# Substitutions in a minibinder against DinB

The target was the bacterial damage-inducible protein DinB.

Target sequence: MAMLYSHPSRMAAYNTWANARLYDAATALTDFERKRDVKAYFTSLHGTLNHLLTADRIWLKRLTGEGEAPAKLDTVLFEQFSDLREAREVEDKRLMDYAATVKPEQLDDILEYVNTRGEAKALPLGVVLTHVFNHQTHHRGQATHILRQLGVAEPPSLDLLYFALPTA

Starting binder sequence: HNDYDSAEDIYELFLDLYLKFLLKMVEKLKKKGLSSGSEEFAELMMYYASLFSQFFDEWVANGVGDPEEFLQELIDFVNQ

This is the structural model for those sequences.
Amino acid sequence: MAMLYSHPSRMAAYNTWANARLYDAATALTDFERKRDVKAYFTSLHGTLNHLLTADRIWLKRLTGEGEAPAKLDTVLFEQFSDLREAREVEDKRLMDYAATVKPEQLDDILEYVNTRGEAKALPLGVVLTHVFNHQTHHRGQATHILRQLGVAEPPSLDLLYFALPTA
Amino acid sequence: HNDYDSAEDIYELFLDLYLKFLLKMVEKLKKKGLSSGSEEFAELMMYYASLFSQFFDEWVANGVGDPEEFLQELIDFVNQ
């Protein structure tokens, strides 16, 4: 069994757990409801879930050198919700696998990449991971708020303390 | 004056400011003697990242101003 000692491994496992709960709630809605323009930052629940996947694909490709990432941040990756959910599950496993390789001494190592504007960037690995995990948590909070706007009476709790660690 | 013509441009500007802030926080924590590989360091970095997100949301809600002024005000707040 993989032990979840490191912060990256715990946050990757938390991400997987939180997404599963959020997507279960989203699955219970109609496609019309998921795509309803609720004036959210990314327009709708579907848009918010799509953005989360897009950002994770971009960062995980930068982190690993592998995978498919869109050229534009606002790319709608999947019009069909079932495809979006399947891709989310694949990406969650990719992030957990990657996080399991990260050792504490690597967190000061410099990640070099080219951003979406074509500019060369260089950042400590620990800073990049902090951003990835914060971005996930922040926008999942927005998605939970959208669930309430759509009339979901009991949106899932995504509190880290409620989190039950998944088996690796 | 806006140099930004697309969602990618706006996102990368936000990310640049966000990452500048986090780099300042790395410096702050290292000056306090915390190891960058420690659990405490990682937890504090997550706190600072969430703080940026909260201030950014408020900044957008109040009308987007000067990005560099926003960043300096947040750094000043953290260093109080």

All structures and changes in binding described here were predicted by computation, and none was measured experimentally.

## Helix 1 and the target's aromatic side chains

Changing binder leucine 15 to glutamate, in helix 1, gave a candidate that scored above the starting design. Leu15 had packed against target Trp59 and His131, whereas Glu15 only grazed these residues and Arg62. Elsewhere, binder Glu12 gained a salt bridge to target Arg117 and lost a hydrogen bond to the Thr116 backbone. An acid may suit a site so near an arginine, although the neighbouring rearrangements could also have contributed. This candidate became the parent, the design on which further substitutions were made.

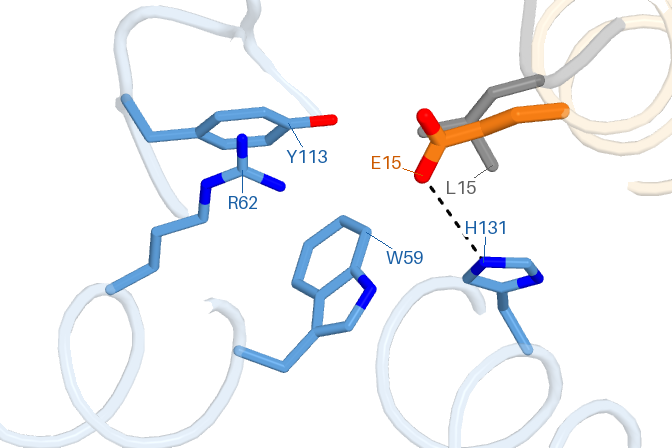
Binder leucine 15 to glutamate, with the old side chain in gray, the new one in orange, and target Trp59, Arg62, Tyr113 and His131 in blue. In every panel, a dashed line is a polar contact in that particular model; the description keeps to bonds found in a majority of the models.

Substitution of binder tyrosine 11 to glutamate, one turn earlier, scored below the parent and was dropped. Both side chains lay against target His51, Leu73 and His135, and Glu11 added hydrogen bonds to His51, His135 and His139. These bonds may not have repaid the cost of replacing a ring with a partly buried charge. Binder Met46 also lost its packing with target Thr130 and Phe133.

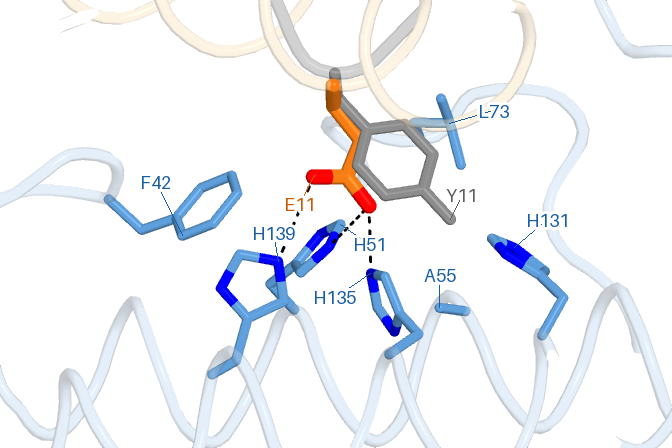
Binder tyrosine 11 to glutamate, with target His51, Leu73, His135 and His139.

With binder glutamate 15 changed to lysine, the candidate scored far below the parent, so Glu15 stayed. The model could not place this variant reliably, leaving no new contacts to interpret. Repulsion from target Arg62 would be consistent with the order at this position: acid first, neutral leucine next and base last.

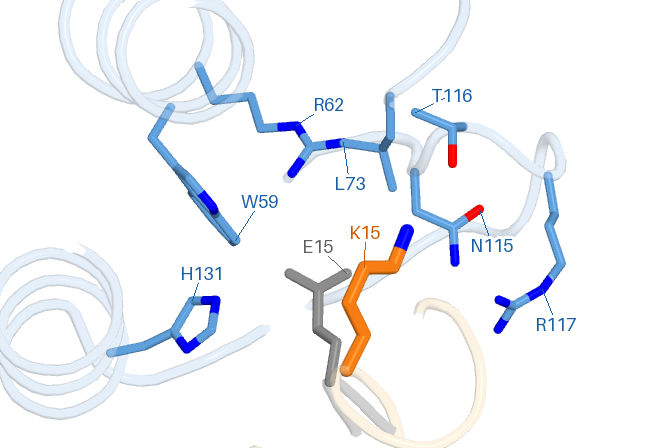
Binder glutamate 15 to lysine, overlaid on the parent's pose, with target Trp59, Arg62, Arg117 and His131.

Further along helix 1, binder leucine 23 to tryptophan scored far below the parent and was discarded. Leu23 had rested against Leu123 and Pro124 on a target strand. No dependable binding arrangement emerged for the variant, so it can only be inferred that the indole was too bulky for this spot.

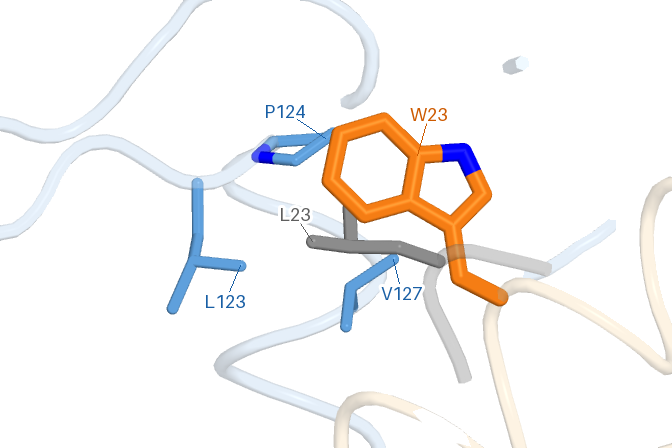
Binder leucine 23 to tryptophan, with target Leu123, Pro124 and Val127.

The candidate carrying binder valine 26 to phenylalanine scored above the parent. Val26 had scarcely reached target Val127, whereas the phenyl ring extended from helix 1 across Pro124, Gly126 and Val127. Binder Leu19 also gained packing with target Trp59, and binder Leu22 exchanged target Val127 for His131. Either the wider nonpolar contact or these shifts may have helped. Phe26 was carried forward with Glu15.

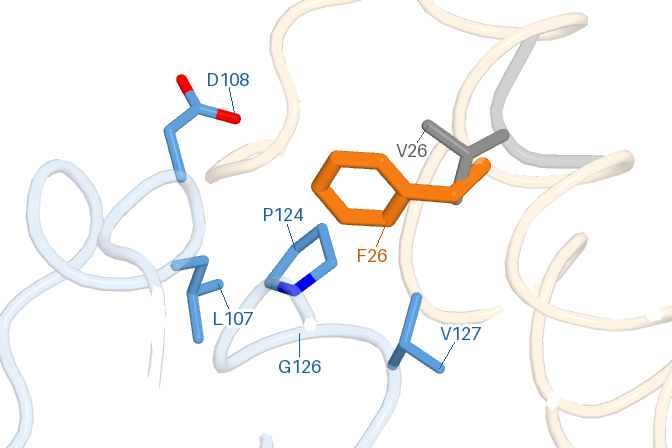
Binder valine 26 to phenylalanine, with target Pro124, Gly126 and Val127.

## Helix 2 and the target's N-terminal helix

Shortening binder glutamate 39 to aspartate, in helix 2, left the candidate level with the parent. Both acids formed a salt bridge with target Arg10, which apparently accommodated either length. Glu39 was retained.

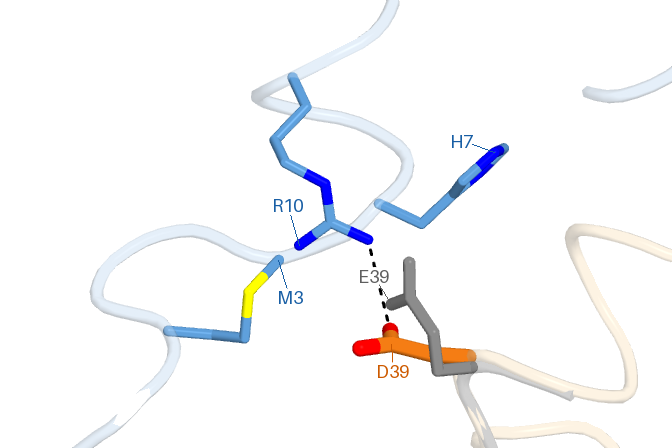
Binder glutamate 39 to aspartate, with target Met3, His7 and Arg10.

Changing binder glutamate 39 to glutamine also scored about the same as the parent and was not adopted. The neutral amide lost the salt bridge to target Arg10 and found no lasting partner, suggesting that this ion pair added little to predicted binding.

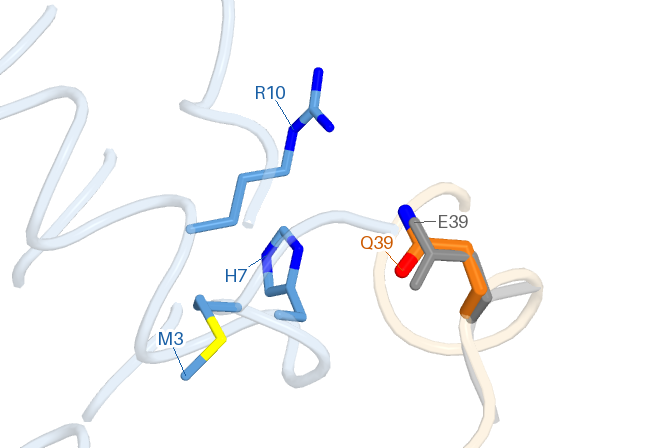
Binder glutamate 39 to glutamine, with target Met3, His7 and Arg10.

## The target helix bearing His131 and Asn134

Binder tyrosine 18 to alanine, in the middle of helix 1, scored above the parent. Tyr18 had packed against target His131 and Asn134 and hydrogen-bonded to the latter, while Ala18 merely brushed His131. Hydrogen bonds from binder Tyr11 to target His135 and from binder Glu15 to target His131 also disappeared. In exchange, binder Phe14 settled against target His131 and His138, and binder Ala7 against target Phe42. Removing the large ring plausibly let the helix seat more favorably. Ala18 joined Glu15 and Phe26 in the new parent.

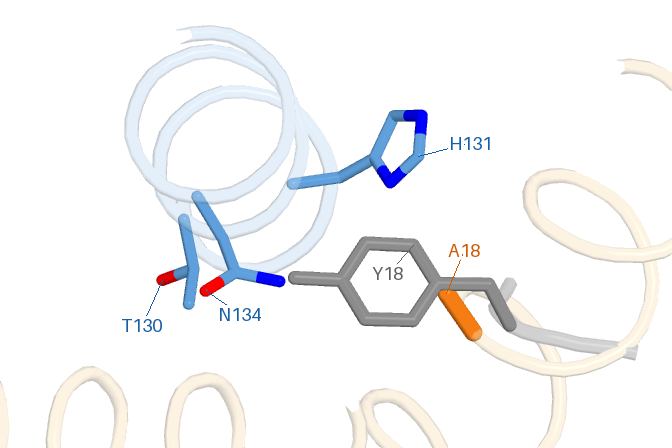
Binder tyrosine 18 to alanine, with target Thr130, His131 and Asn134.

In helix 2, binder serine 50 to asparagine scored on a par with the parent. Each side chain made only glancing contact with target Asn134, so the longer amide brought no evident benefit. Ser50 remained.

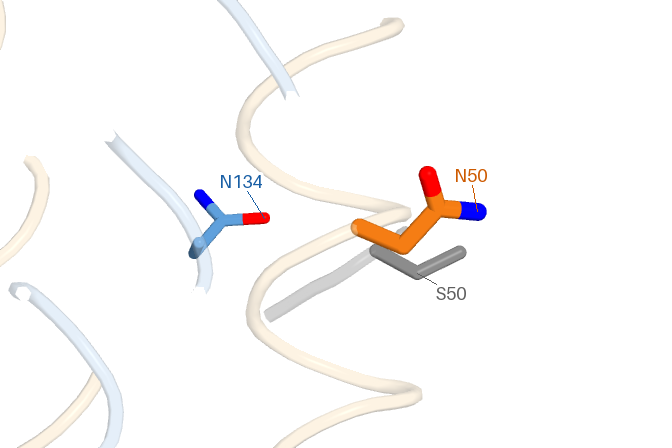
Binder serine 50 to asparagine, with target Asn134.

Exchanging binder leucine 19 to isoleucine, in helix 1, produced a candidate that scored neither above nor below the parent. Both isomers packed among target Trp59, Leu123 and His131, suggesting that this patch accepted either branching pattern. Leu19 was kept.

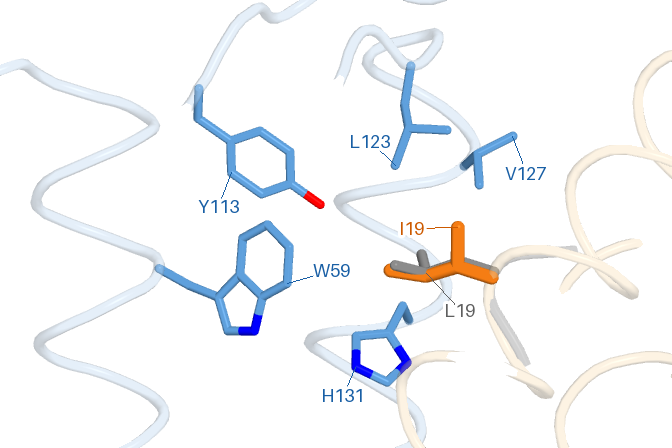
Binder leucine 19 to isoleucine, with target Trp59, Leu123 and His131.

## Along the binding face of helix 1

Binder phenylalanine 26 to tyrosine scored level with the parent and was not taken forward. The ring still covered target Pro124, Gly126 and Val127, and the hydroxyl added hydrogen bonds to Asp108 and the Leu107 backbone. Such bonds replace bonds to water, which may explain the absence of a net gain.

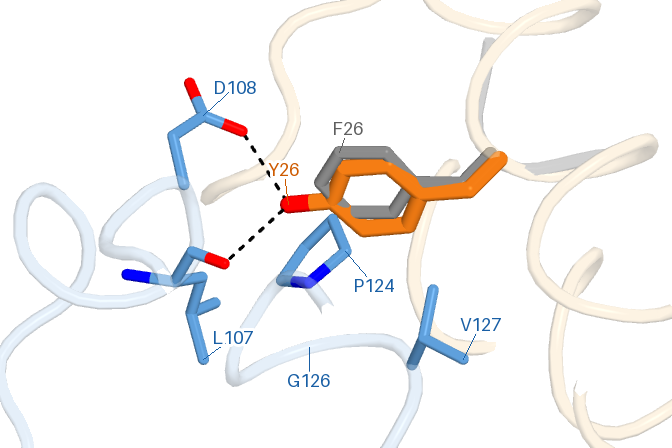
Binder phenylalanine 26 to tyrosine, with target Leu107, Asp108, Pro124, Gly126 and Val127.

Near the start of the helix, binder isoleucine 10 to phenylalanine scored much like the parent. Either side chain leaned on Tyr41 in a target loop, and binder Glu12 gained a hydrogen bond to target Thr116 in the variant. An aromatic partner for Tyr41 offered no apparent advantage, and Ile10 stayed.

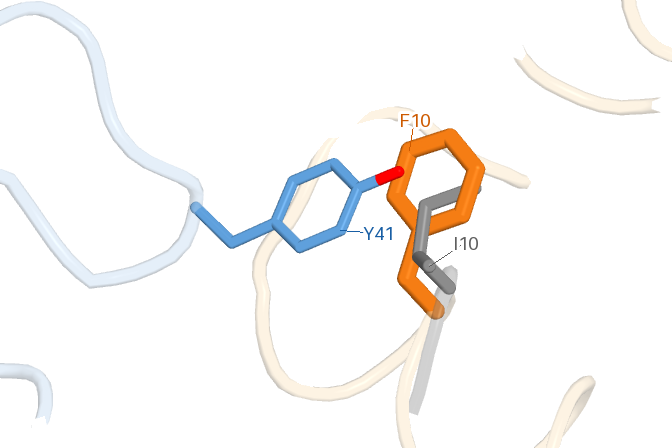
Binder isoleucine 10 to phenylalanine, with target Tyr41.

The charge reversal of binder glutamate 8 to arginine left the ranking essentially unchanged. Glu8 had packed against target Leu73, whereas Arg8 formed a salt bridge with the adjacent Asp74. One modest interaction may simply have replaced another. The parent kept Glu8.

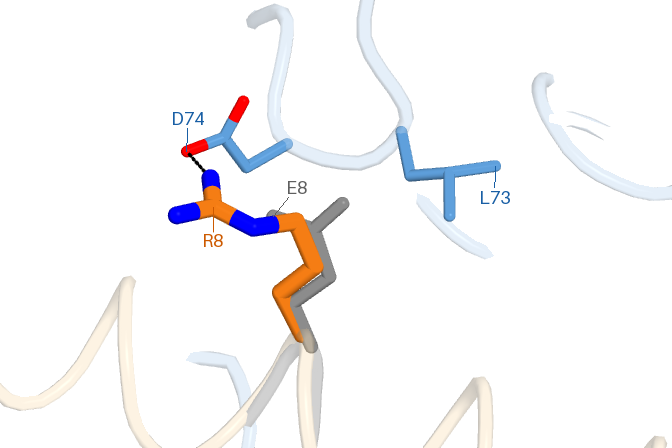
Binder glutamate 8 to arginine, with target Leu73 and Asp74.

Trimming binder alanine 18 to glycine gave a candidate that scored even with the parent and was set aside. The faint contact with target His131 vanished without evident cost. This supported the inference that alanine had helped by removing bulk, with little owed to its methyl group.

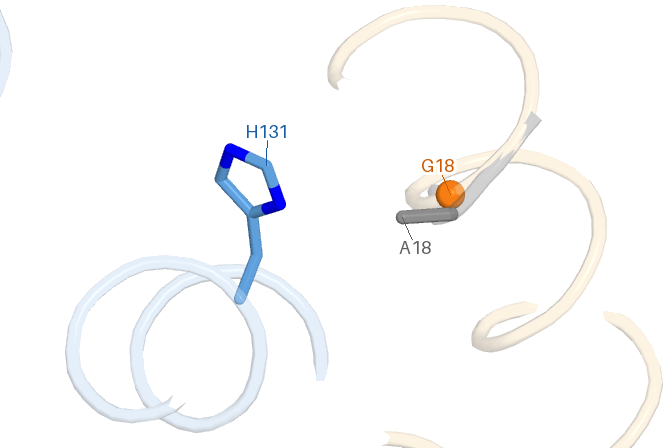
Binder alanine 18 to glycine, with target His131.

Substitution of binder phenylalanine 26 to aspartate scored about the same as the parent. Asp26 kept its packing only with target Val127 and brought a negative charge close to Asp108. The contacts did not explain this tolerance, which cautioned against crediting the earlier gain over valine to ring packing alone, although that comparison was made with binder Tyr18 still present. Phe26 was retained.

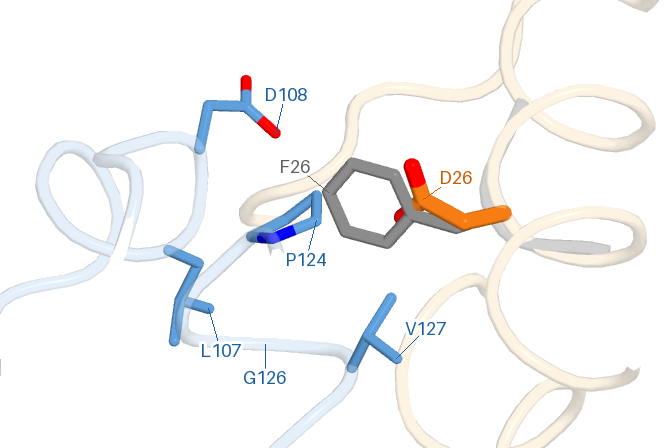
Binder phenylalanine 26 to aspartate, with target Asp108, Pro124, Gly126 and Val127.

Binder tyrosine 11 to histidine scored level with the parent and was not adopted. His11 preserved the packing against target His51, Leu73 and His135 and hydrogen-bonded to His51 and His135. Glutamate had also formed hydrogen bonds here yet scored below its parent, so a largely neutral ring appeared to matter more than added polar bonds.

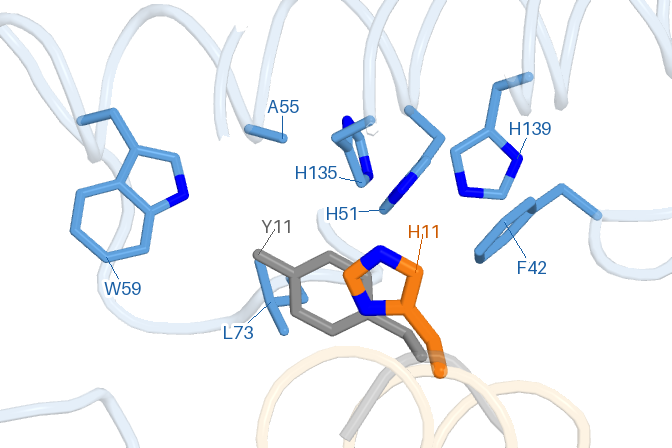
Binder tyrosine 11 to histidine, with target His51, Leu73, His135 and His139.

## The whole interface

The best design combined leucine 15 to glutamate, tyrosine 18 to alanine and valine 26 to phenylalanine. It scored far above the starting design, and its interface was predicted with confidence.

Final binder sequence: HNDYDSAEDIYELFEDLALKFLLKMFEKLKKKGLSSGSEEFAELMMYYASLFSQFFDEWVANGVGDPEEFLQELIDFVNQ

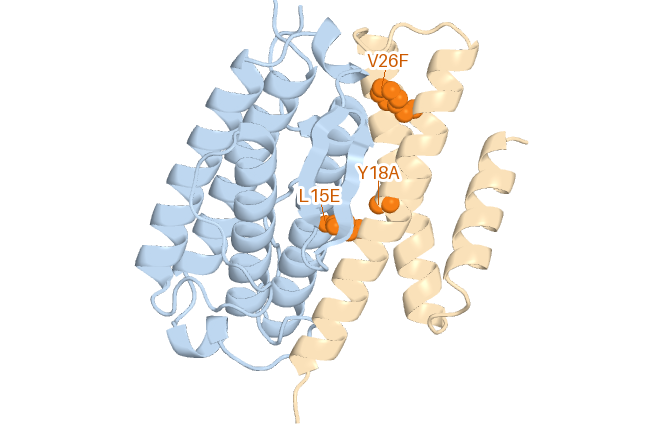
The final complex, with the target in pale blue, the binder in pale orange and the side chains that differ from the start as orange spheres.

The predictions favored a binder whose first helix laid a mostly nonpolar face along DinB. Binder Tyr11 and Phe14 met the target's histidines, while Leu19, Leu22, Leu23 and Phe26 covered target Trp59 and the stretch from Leu123 to His131. From helix 2, Met46 packed against target His7, Thr130 and Phe133, and Ser53 and Asp57 hydrogen-bonded to target Asn134 and His138, respectively, although these three binder positions were not varied.

The clearest predicted preferences in the binder were a ring at position 11, an acid at 15, a small residue at 18 and a medium-sized aliphatic side chain at 23. Position 19 accepted leucine or isoleucine. Position 26 favored phenylalanine over valine but tolerated tyrosine and aspartate, and the substitutions tried at 8, 10, 39 and 50 made little difference. The predictions argued against glutamate at 11 and tyrosine at 18, and most strongly against lysine at 15 and tryptophan at 23.